# A nanobody against a putative ATP synthase epsilon subunit

The target was the putative F0F1-type ATP synthase epsilon subunit of Carsonella ruddii.

Target sequence: MKIYIFSENNFFKLENLIIVKIFFKNKSFQIMNNYVPTIGNIDFLFFNLKNKFYKIKLKNSFFVQKKKELKIICDNYEFL

Starting nanobody, numbered sequentially along the chain: EVQLVESGGGLVQAGGSLRLSCVASGITLGNYLMAWYRQPPGNERDWVATILSSSTTYADSVKGRFTVSRDNAKNTLYLQMNSLEPEDTATYYCWDGRRNIWGQGTLVTVSS

Modelled complex:
């Protein structure tokens, strides 16, 4: 699974994510490859990469998912 | 106090190779998010490559030619550039994604 993060100043891409969860206002959803194309708000992103878990806090953020790609647009982010 | 300093840029002929270095001071790079960007003359800054832990991701235009690596003992991020083309001409920037810190850049010029 691929993730693109677009912040105010730049963007970057991560690939080969195994477990991807999004959180908004205490609700969580796991992102699946066969998920119907969706858009939504997001406060936190969790994922597994190379057997390590990462958590990203996102400010004023929304996501767009289509198949294996998750695009996040945010004001800023912070790895926790 | 926290700085990223790129080096290794210069003039190279098409088909050649260069290795860029990005030395961090005031912070330890660790296994956190780092990236390389480039800004061609008169154009916007483009993403080149990302490293998070040992996982690497590349822009399509450089995939197979460029390799990003990290040496935590030297607190240094590297970009190995092979099979260079004139369109690779740009100022290359190192970026620390955890602290949102940029280096000053190093110029790479690829002549035909």
């Amino acid at each position: 699974m691929k993730i693109y993060i677009f912040s105010e100043n730049n963007f970057f891409k991560l690939e080969n994510l195994i477990i991807v969860k999004i959180f908004f206002k205490n609700k969580s959803f796991q992102i699946m490859n066969n998920y119907v194309p969706t858009i939504g708000n997001i406060d936190f992103l969790f994922f597994n990469l190379k057997n390590k878990f990462y958590k990203i806090k996102l400010k004023n953020s929304f996501f767009v998912q289509k198949k294996k790609e998750l695009k996040i647009i945010c004001d800023n982010y912070e790895f926790l | 106090e926290v700085q990223l300093v790129e080096s290794g840029g210069g003039l190279v002929q098409a088909g050649g190779s260069l290795r860029l270095s990005c030395v961090a001071s005031g912070i330890t790079l660790g296994n956190y998010l780092m990236a390389w960007y480039r800004q061609p003359p008169g154009n916007e800054r483009d993403w080149v490559a990302t490293i998070l832990s040992s996982s690497t991701t590349y822009a399509d235009s450089v995939k197979g030619r460029f390799t990003v690596s990290r040496d935590n003992a030297k607190n240094t991020l590297y970009l190995q550039m092979n099979s260079l083309e004139p369109e690779d001409t740009a100022t290359y920037y190192c970026w620390d994604g955890r602290r949102n810190i940029w280096g000053q850049g190093t110029l790479v010029t690829v002549s035909s």

All structures and binding effects described here were computed, and none should be taken as a laboratory result.

## CDR1 and the target's F12 and F79

L33R was predicted to bind far worse than the starting design, which served as the running best. In CDR1, the binder's L33 had rested against the target's F12 and F79. Leucine suits such a spot because it can cover aromatic rings without burying a polar group, whereas arginine carries a charge that is costly to remove from water. That mismatch was a plausible cause, although the variant could not be placed reliably on the target.

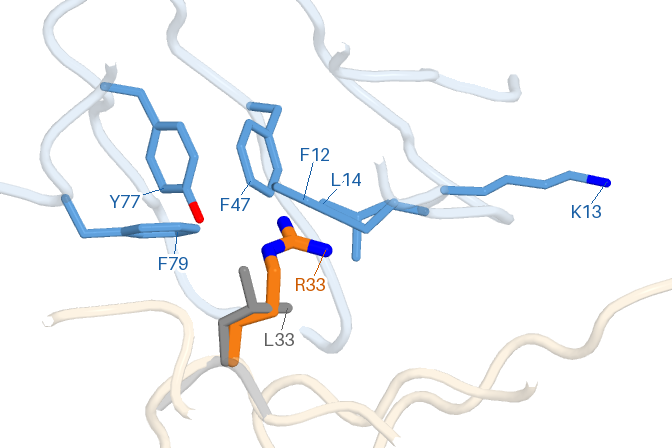
L33R laid onto the earlier design's pose near the target's F12 and F79, with the old side chain gray, the new one orange and target residues blue. Dashes in these pictures mark polar contacts in a single prediction; the text counts only contacts that most of the models share.

With L33P+T50H+S55T, the modelled interface deteriorated. Besides replacing the leucine, this variant altered two CDR2 residues: T50, which had grazed the target's F12, K13 and L14, and S55, which had lain against the target's L49 and K50. Histidine and threonine each added bulk that may have been hard to accommodate. No dependable pose emerged, and the three effects could not be separated.

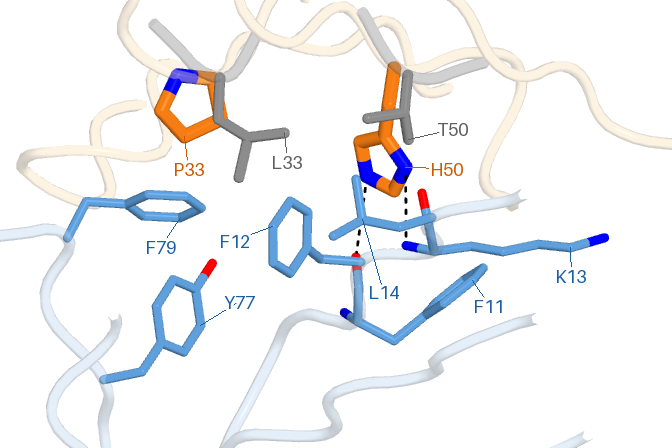
T50H and L33P, with the target's F12, K13, L14 and F79.

L33H+S54N+G97R was expected to hurt badly. The binder's S54 had only brushed the target's K50, but G97 in CDR3 had made a backbone hydrogen bond to the target's Y77. Glycine permits close approaches and backbone angles that arginine may not, while histidine was a more polar partner for the target's phenylalanines than leucine. Either could have contributed, but the variant's position on the target was uncertain.

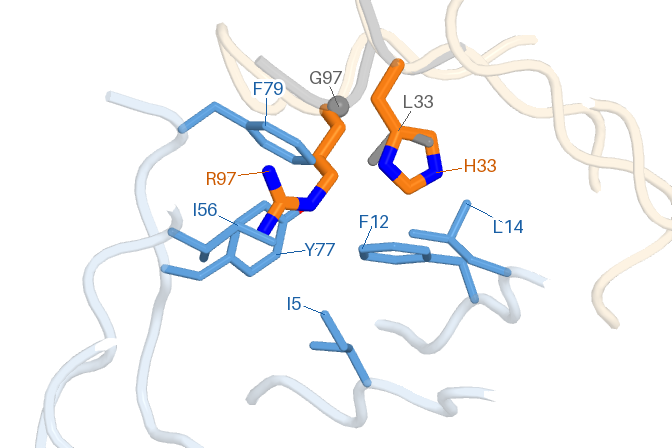
L33H and G97R laid onto the earlier design's pose, with the target's F12, Y77 and F79.

## CDR2 and its neighbouring loops

S54P was predicted to be deleterious. The serine's faint contact with the target's K50 did little to explain this, and the variant had no reliable pose. Proline restricts the backbone and lacks an amide hydrogen, so it may have disturbed the CDR2 turn that positioned the binder's L52 and S55.

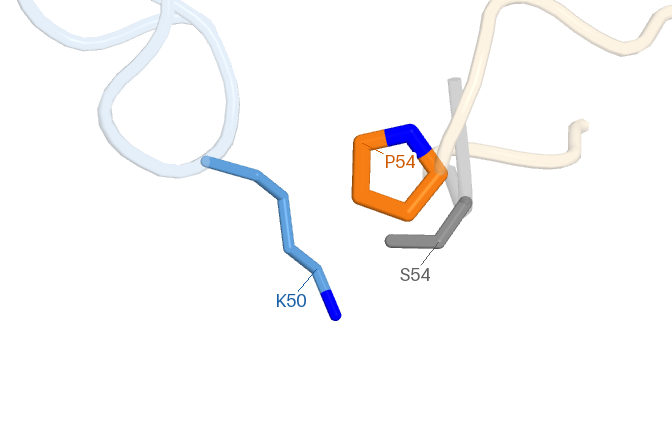
S54P beside the target's K50.

The modelled interface deteriorated sharply with T57I+G97A+N100L. The binder's T57 had lain along the target's K13 and E15 and hydrogen-bonded to the backbone of E15. Isoleucine kept the branched shape but removed the hydroxyl in these polar surroundings. In CDR3, alanine added a methyl group where glycine had bonded to the target's Y77, and leucine replaced an asparagine that had just reached the target's N9. With no trustworthy pose, the loss could not be assigned to one change.

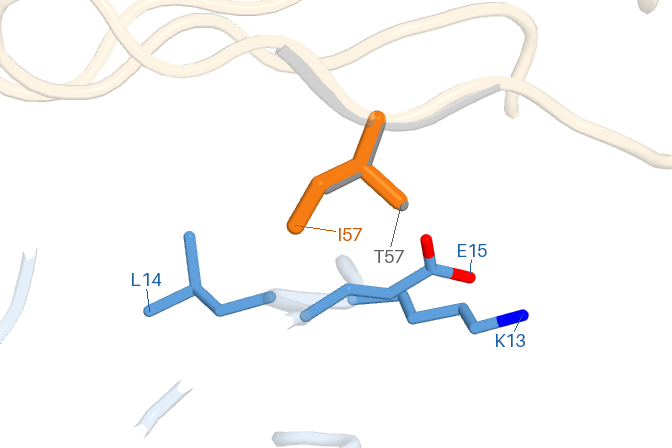
T57I laid onto the earlier design's pose, with the target's K13, L14 and E15.

N31D+L33V+L52Y was predicted to bind worse. The binder's N31 had been at the margin, near the target's K52 and Y54, whereas L52 had nestled among the target's L14, F47, L49, Y54 and F79. Tyrosine may have been too large for that hydrophobic cluster, and valine too short to fill the place of the binder's L33. Both ideas remained conjecture, since the complex was not modelled with confidence.

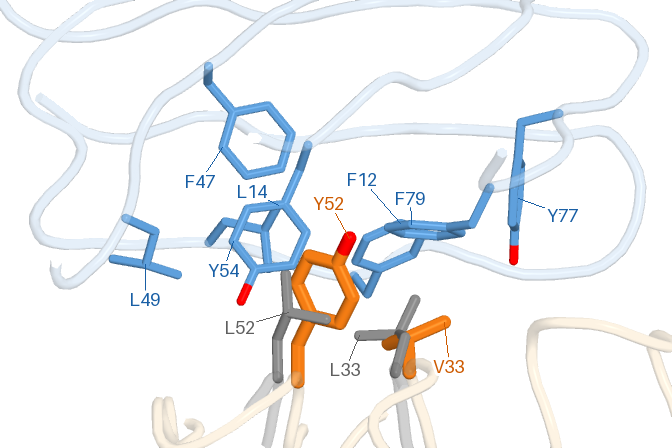
L52Y and L33V, with the target's F12, L14, F47, L49, Y54 and F79.

L33S+L52M+T57I was predicted to be very harmful. It again replaced both of the binder's leucines that faced the target's hydrophobic residues. Serine offered little surface to the target's F12 and F79, methionine was more flexible than leucine, and isoleucine had no hydroxyl to offer near the target's E15. The variant found no convincing placement, so the share of each change was unknown.

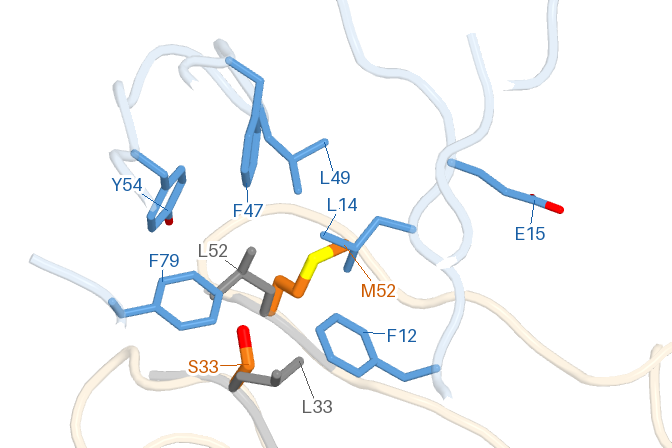
L52M and L33S laid onto the earlier design's pose, with the target's F12, L14, F47, L49, Y54 and F79.

L33P alone was expected to hurt. This showed that the proline was sufficient for a predicted loss, without the CDR2 changes that had accompanied it earlier. The pose was again uncertain, but proline probably could not reach the target's F12 and F79 as leucine had, and it may also have strained the binder's backbone.

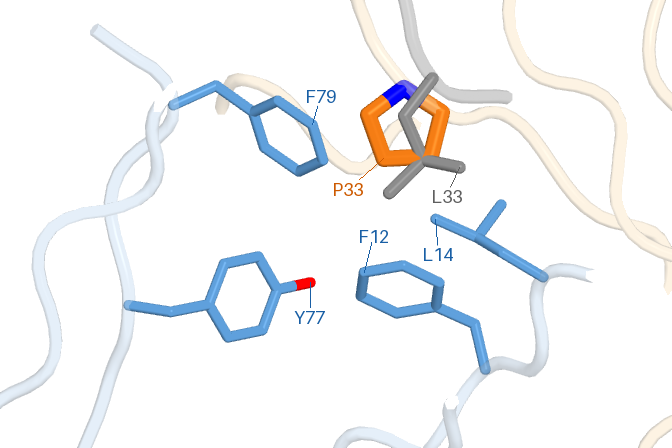
L33P, with the target's F12, L14, Y77 and F79.

For L33V+S55F+T57Q, the prediction was also weaker binding. Valine shortened the side chain facing the target's phenylalanines, a large ring replaced the serine beside the target's L49 and K50, and glutamine moved the polar group at binder position 57 farther from the backbone. No reliable pose showed which mattered. The starting design remained the running best.

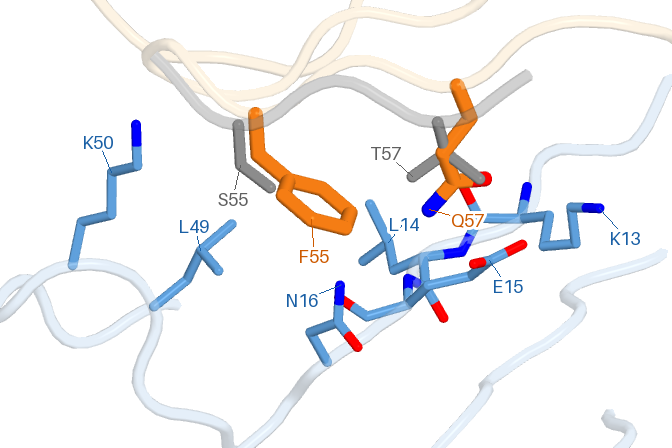
S55F and T57Q, with the target's K13, E15, L49 and K50.

## The target's K13 backbone and K52 side chain

N31S+T50N+S53D was predicted to bind better and became the running best. Where the binder's T50 had made only glancing contacts, N50 hydrogen-bonded to the backbone of the target's K13, and the binder's T57 gained a bond to that backbone too. The binder's S53 had hardly reached the target's Y54, but D53 lay against the target's K52 and formed a salt bridge with it. The new S31 made no lasting contact.

In the framework, the binder's Y37 lost its hydrogen bond and packing with the target's N10, and W47 lost contact with the target's F12. The new polar pairings plausibly outweighed these losses, though no single change could be credited.

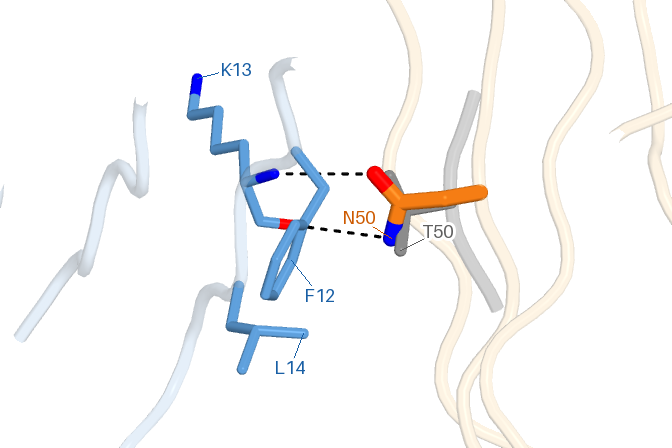
T50N, with the target's F12, K13 and L14.

## CDR3 and the target's F79

R98V was predicted to be beneficial and was carried forward. The arginine in CDR3 had made no persistent contact with the target. Valine lightly touched the target's F79, and the binder's N50 now also packed against the target's F12. The direct contact was small, so the benefit may have come partly from removing a long, charged side chain near a hydrophobic surface.

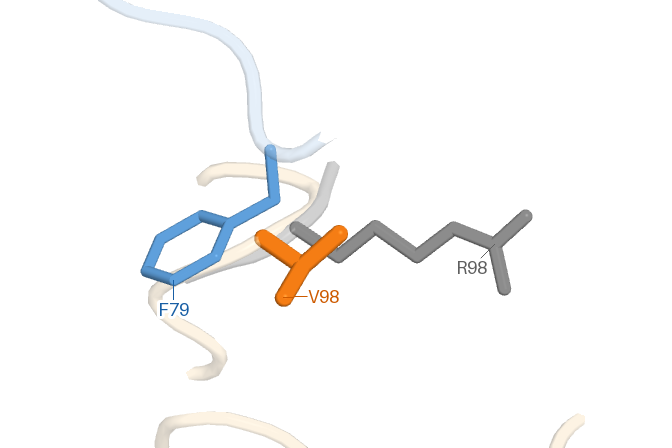
R98V beside the target's F79.

## Around the target's Y54

S31W+N50I+D53E was predicted to bind far worse than the running best. The binder's S31, by then just touching the target's K52, gave way to a much larger residue. Isoleucine lacked the amide with which N50 could bond to the target's K13 backbone, while glutamate preserved the charge that had paired with the target's K52. Crowding or a lost hydrogen bond seemed plausible, but the pose was too uncertain to tell.

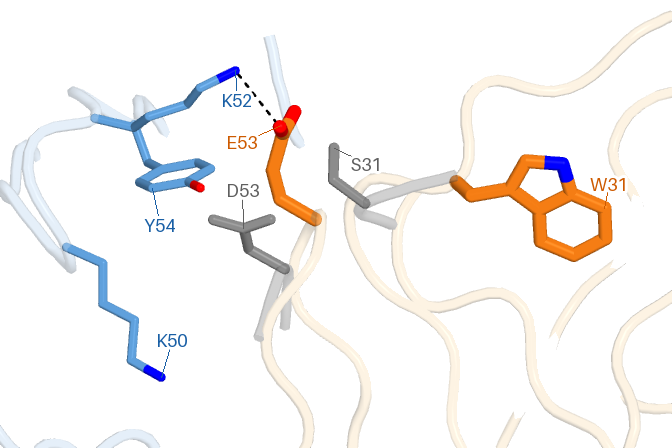
D53E and S31W, with the target's K50, K52 and Y54.

The modelled interface deteriorated with L52I. Leucine had contacted the target's L14, F47, L49, Y54 and F79, and isoleucine no longer reached F47 or F79. A hydrogen bond that the binder's S54 had by then formed with the target's K50 also disappeared. The two side chains are equal in size, but isoleucine branches closer to the backbone, which suggested that this site was sensitive to shape.

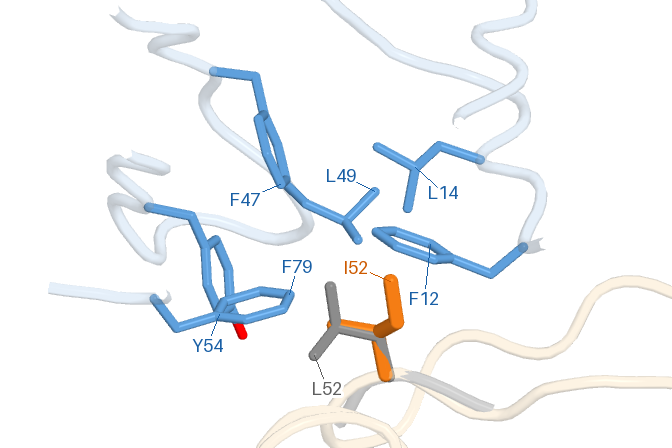
L52I among the target's L14, F47, L49, Y54 and F79.

## The target's K52, E15 and Y77

D53E+T57S+N100F was expected to help and became the running best. The binder's longer E53 kept the salt bridge to the target's K52, and added packing against K50 and a hydrogen bond to Y54. The binder's S57 retained the bond to the target's K13 backbone and gained one to E15, while giving up contact with L14. In CDR3, F100 traded the asparagine's hydrogen bond to the target's N10 for packing against the target's Y77, a natural partner for an aromatic ring.

Elsewhere, the binder's S31 gained a hydrogen bond to the target's K52, and S54 lost its bonds to the target's K50. No change was tested alone, but the result suggested that D53E had not been the main problem in S31W+N50I+D53E.

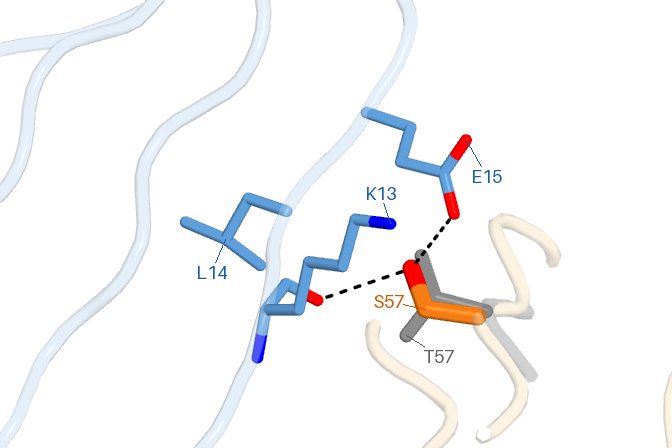
T57S, with the target's K13, L14 and E15.

## The target's L14 and E15

L52I, tried on this new background, was predicted to be harmful. This time isoleucine kept the target's L49, Y54 and F79 but lost L14 and F47. On both backgrounds it covered less of the cluster than leucine and missed F47, which supported the idea of a poorer fit.

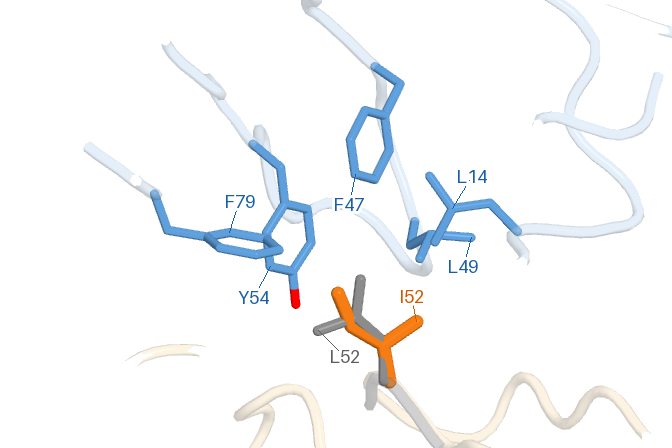
L52I, with the target's L14, F47, L49, Y54 and F79.

S57D was expected to hurt severely. Serine had hydrogen-bonded to the target's E15 and to the backbone of K13. Aspartate still lay against both residues and also touched the target's L14, but it made neither bond and placed a negative charge close to E15. Replacing a hydrogen-bond donor with a repelling charge probably explained the loss.

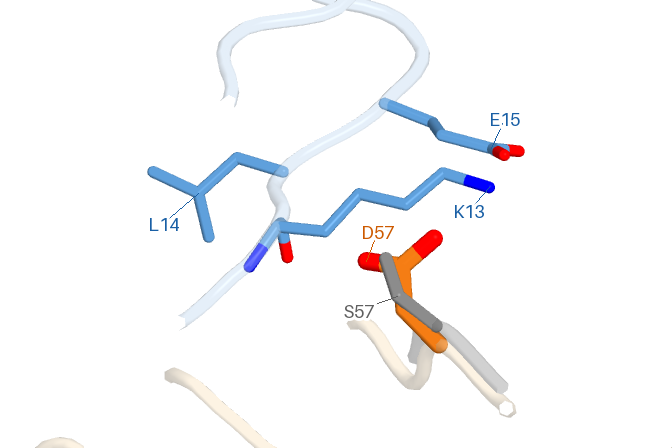
S57D, with the target's K13, L14 and E15.

## The whole interface

The best design overall carried N31S+T50N+S53E+T57S+R98V+N100F relative to the start. It was predicted to bind far better than the starting nanobody, with moderate confidence in the modelled interface.

Final sequence: EVQLVESGGGLVQAGGSLRLSCVASGITLGSYLMAWYRQPPGNERDWVANILESSTSYADSVKGRFTVSRDNAKNTLYLQMNSLEPEDTATYYCWDGVRFIWGQGTLVTVSS

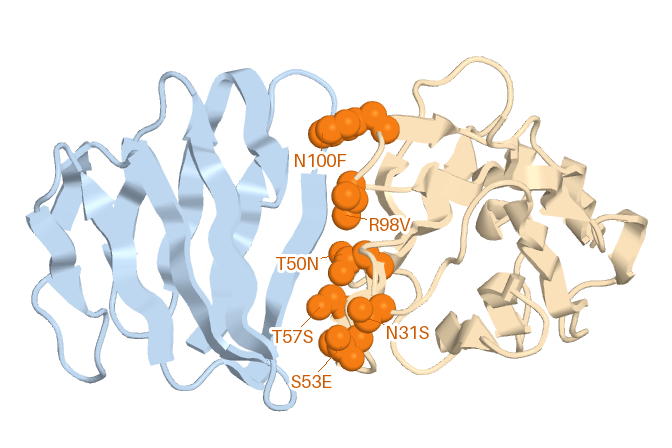
The whole final complex, with the target pale blue, the binder pale orange and the side chains that differ from the start as orange spheres.

The predictions favored a hydrophobic centre with leucine at binder positions 33 and 52, the first against the target's F12 and F79 and the second among its L14, F47, L49, Y54 and F79. Every variant that replaced either was predicted to bind worse, although only L33R, L33P and L52I were tested alone.

Around that centre, the models favored well-matched polar groups: asparagine at binder position 50 for the target's K13 backbone, a small hydroxyl side chain at 57 for K13 and E15, and an acid at 53 with serine at 31 for the target's K52. In CDR3, they favored valine at 98 near the target's F79, with glycine at 97 and phenylalanine at 100 against its Y77. Of these, only the valine's predicted benefit was isolated. The binder's framework residues Y37 and W47 and its CDR3 residue W95 also contacted the target's N10 to K13 stretch, but were never varied.

The predictions argued against arginine or proline at binder position 33, isoleucine at 52, proline at 54 and, particularly, a negative charge at 57 beside the target's E15.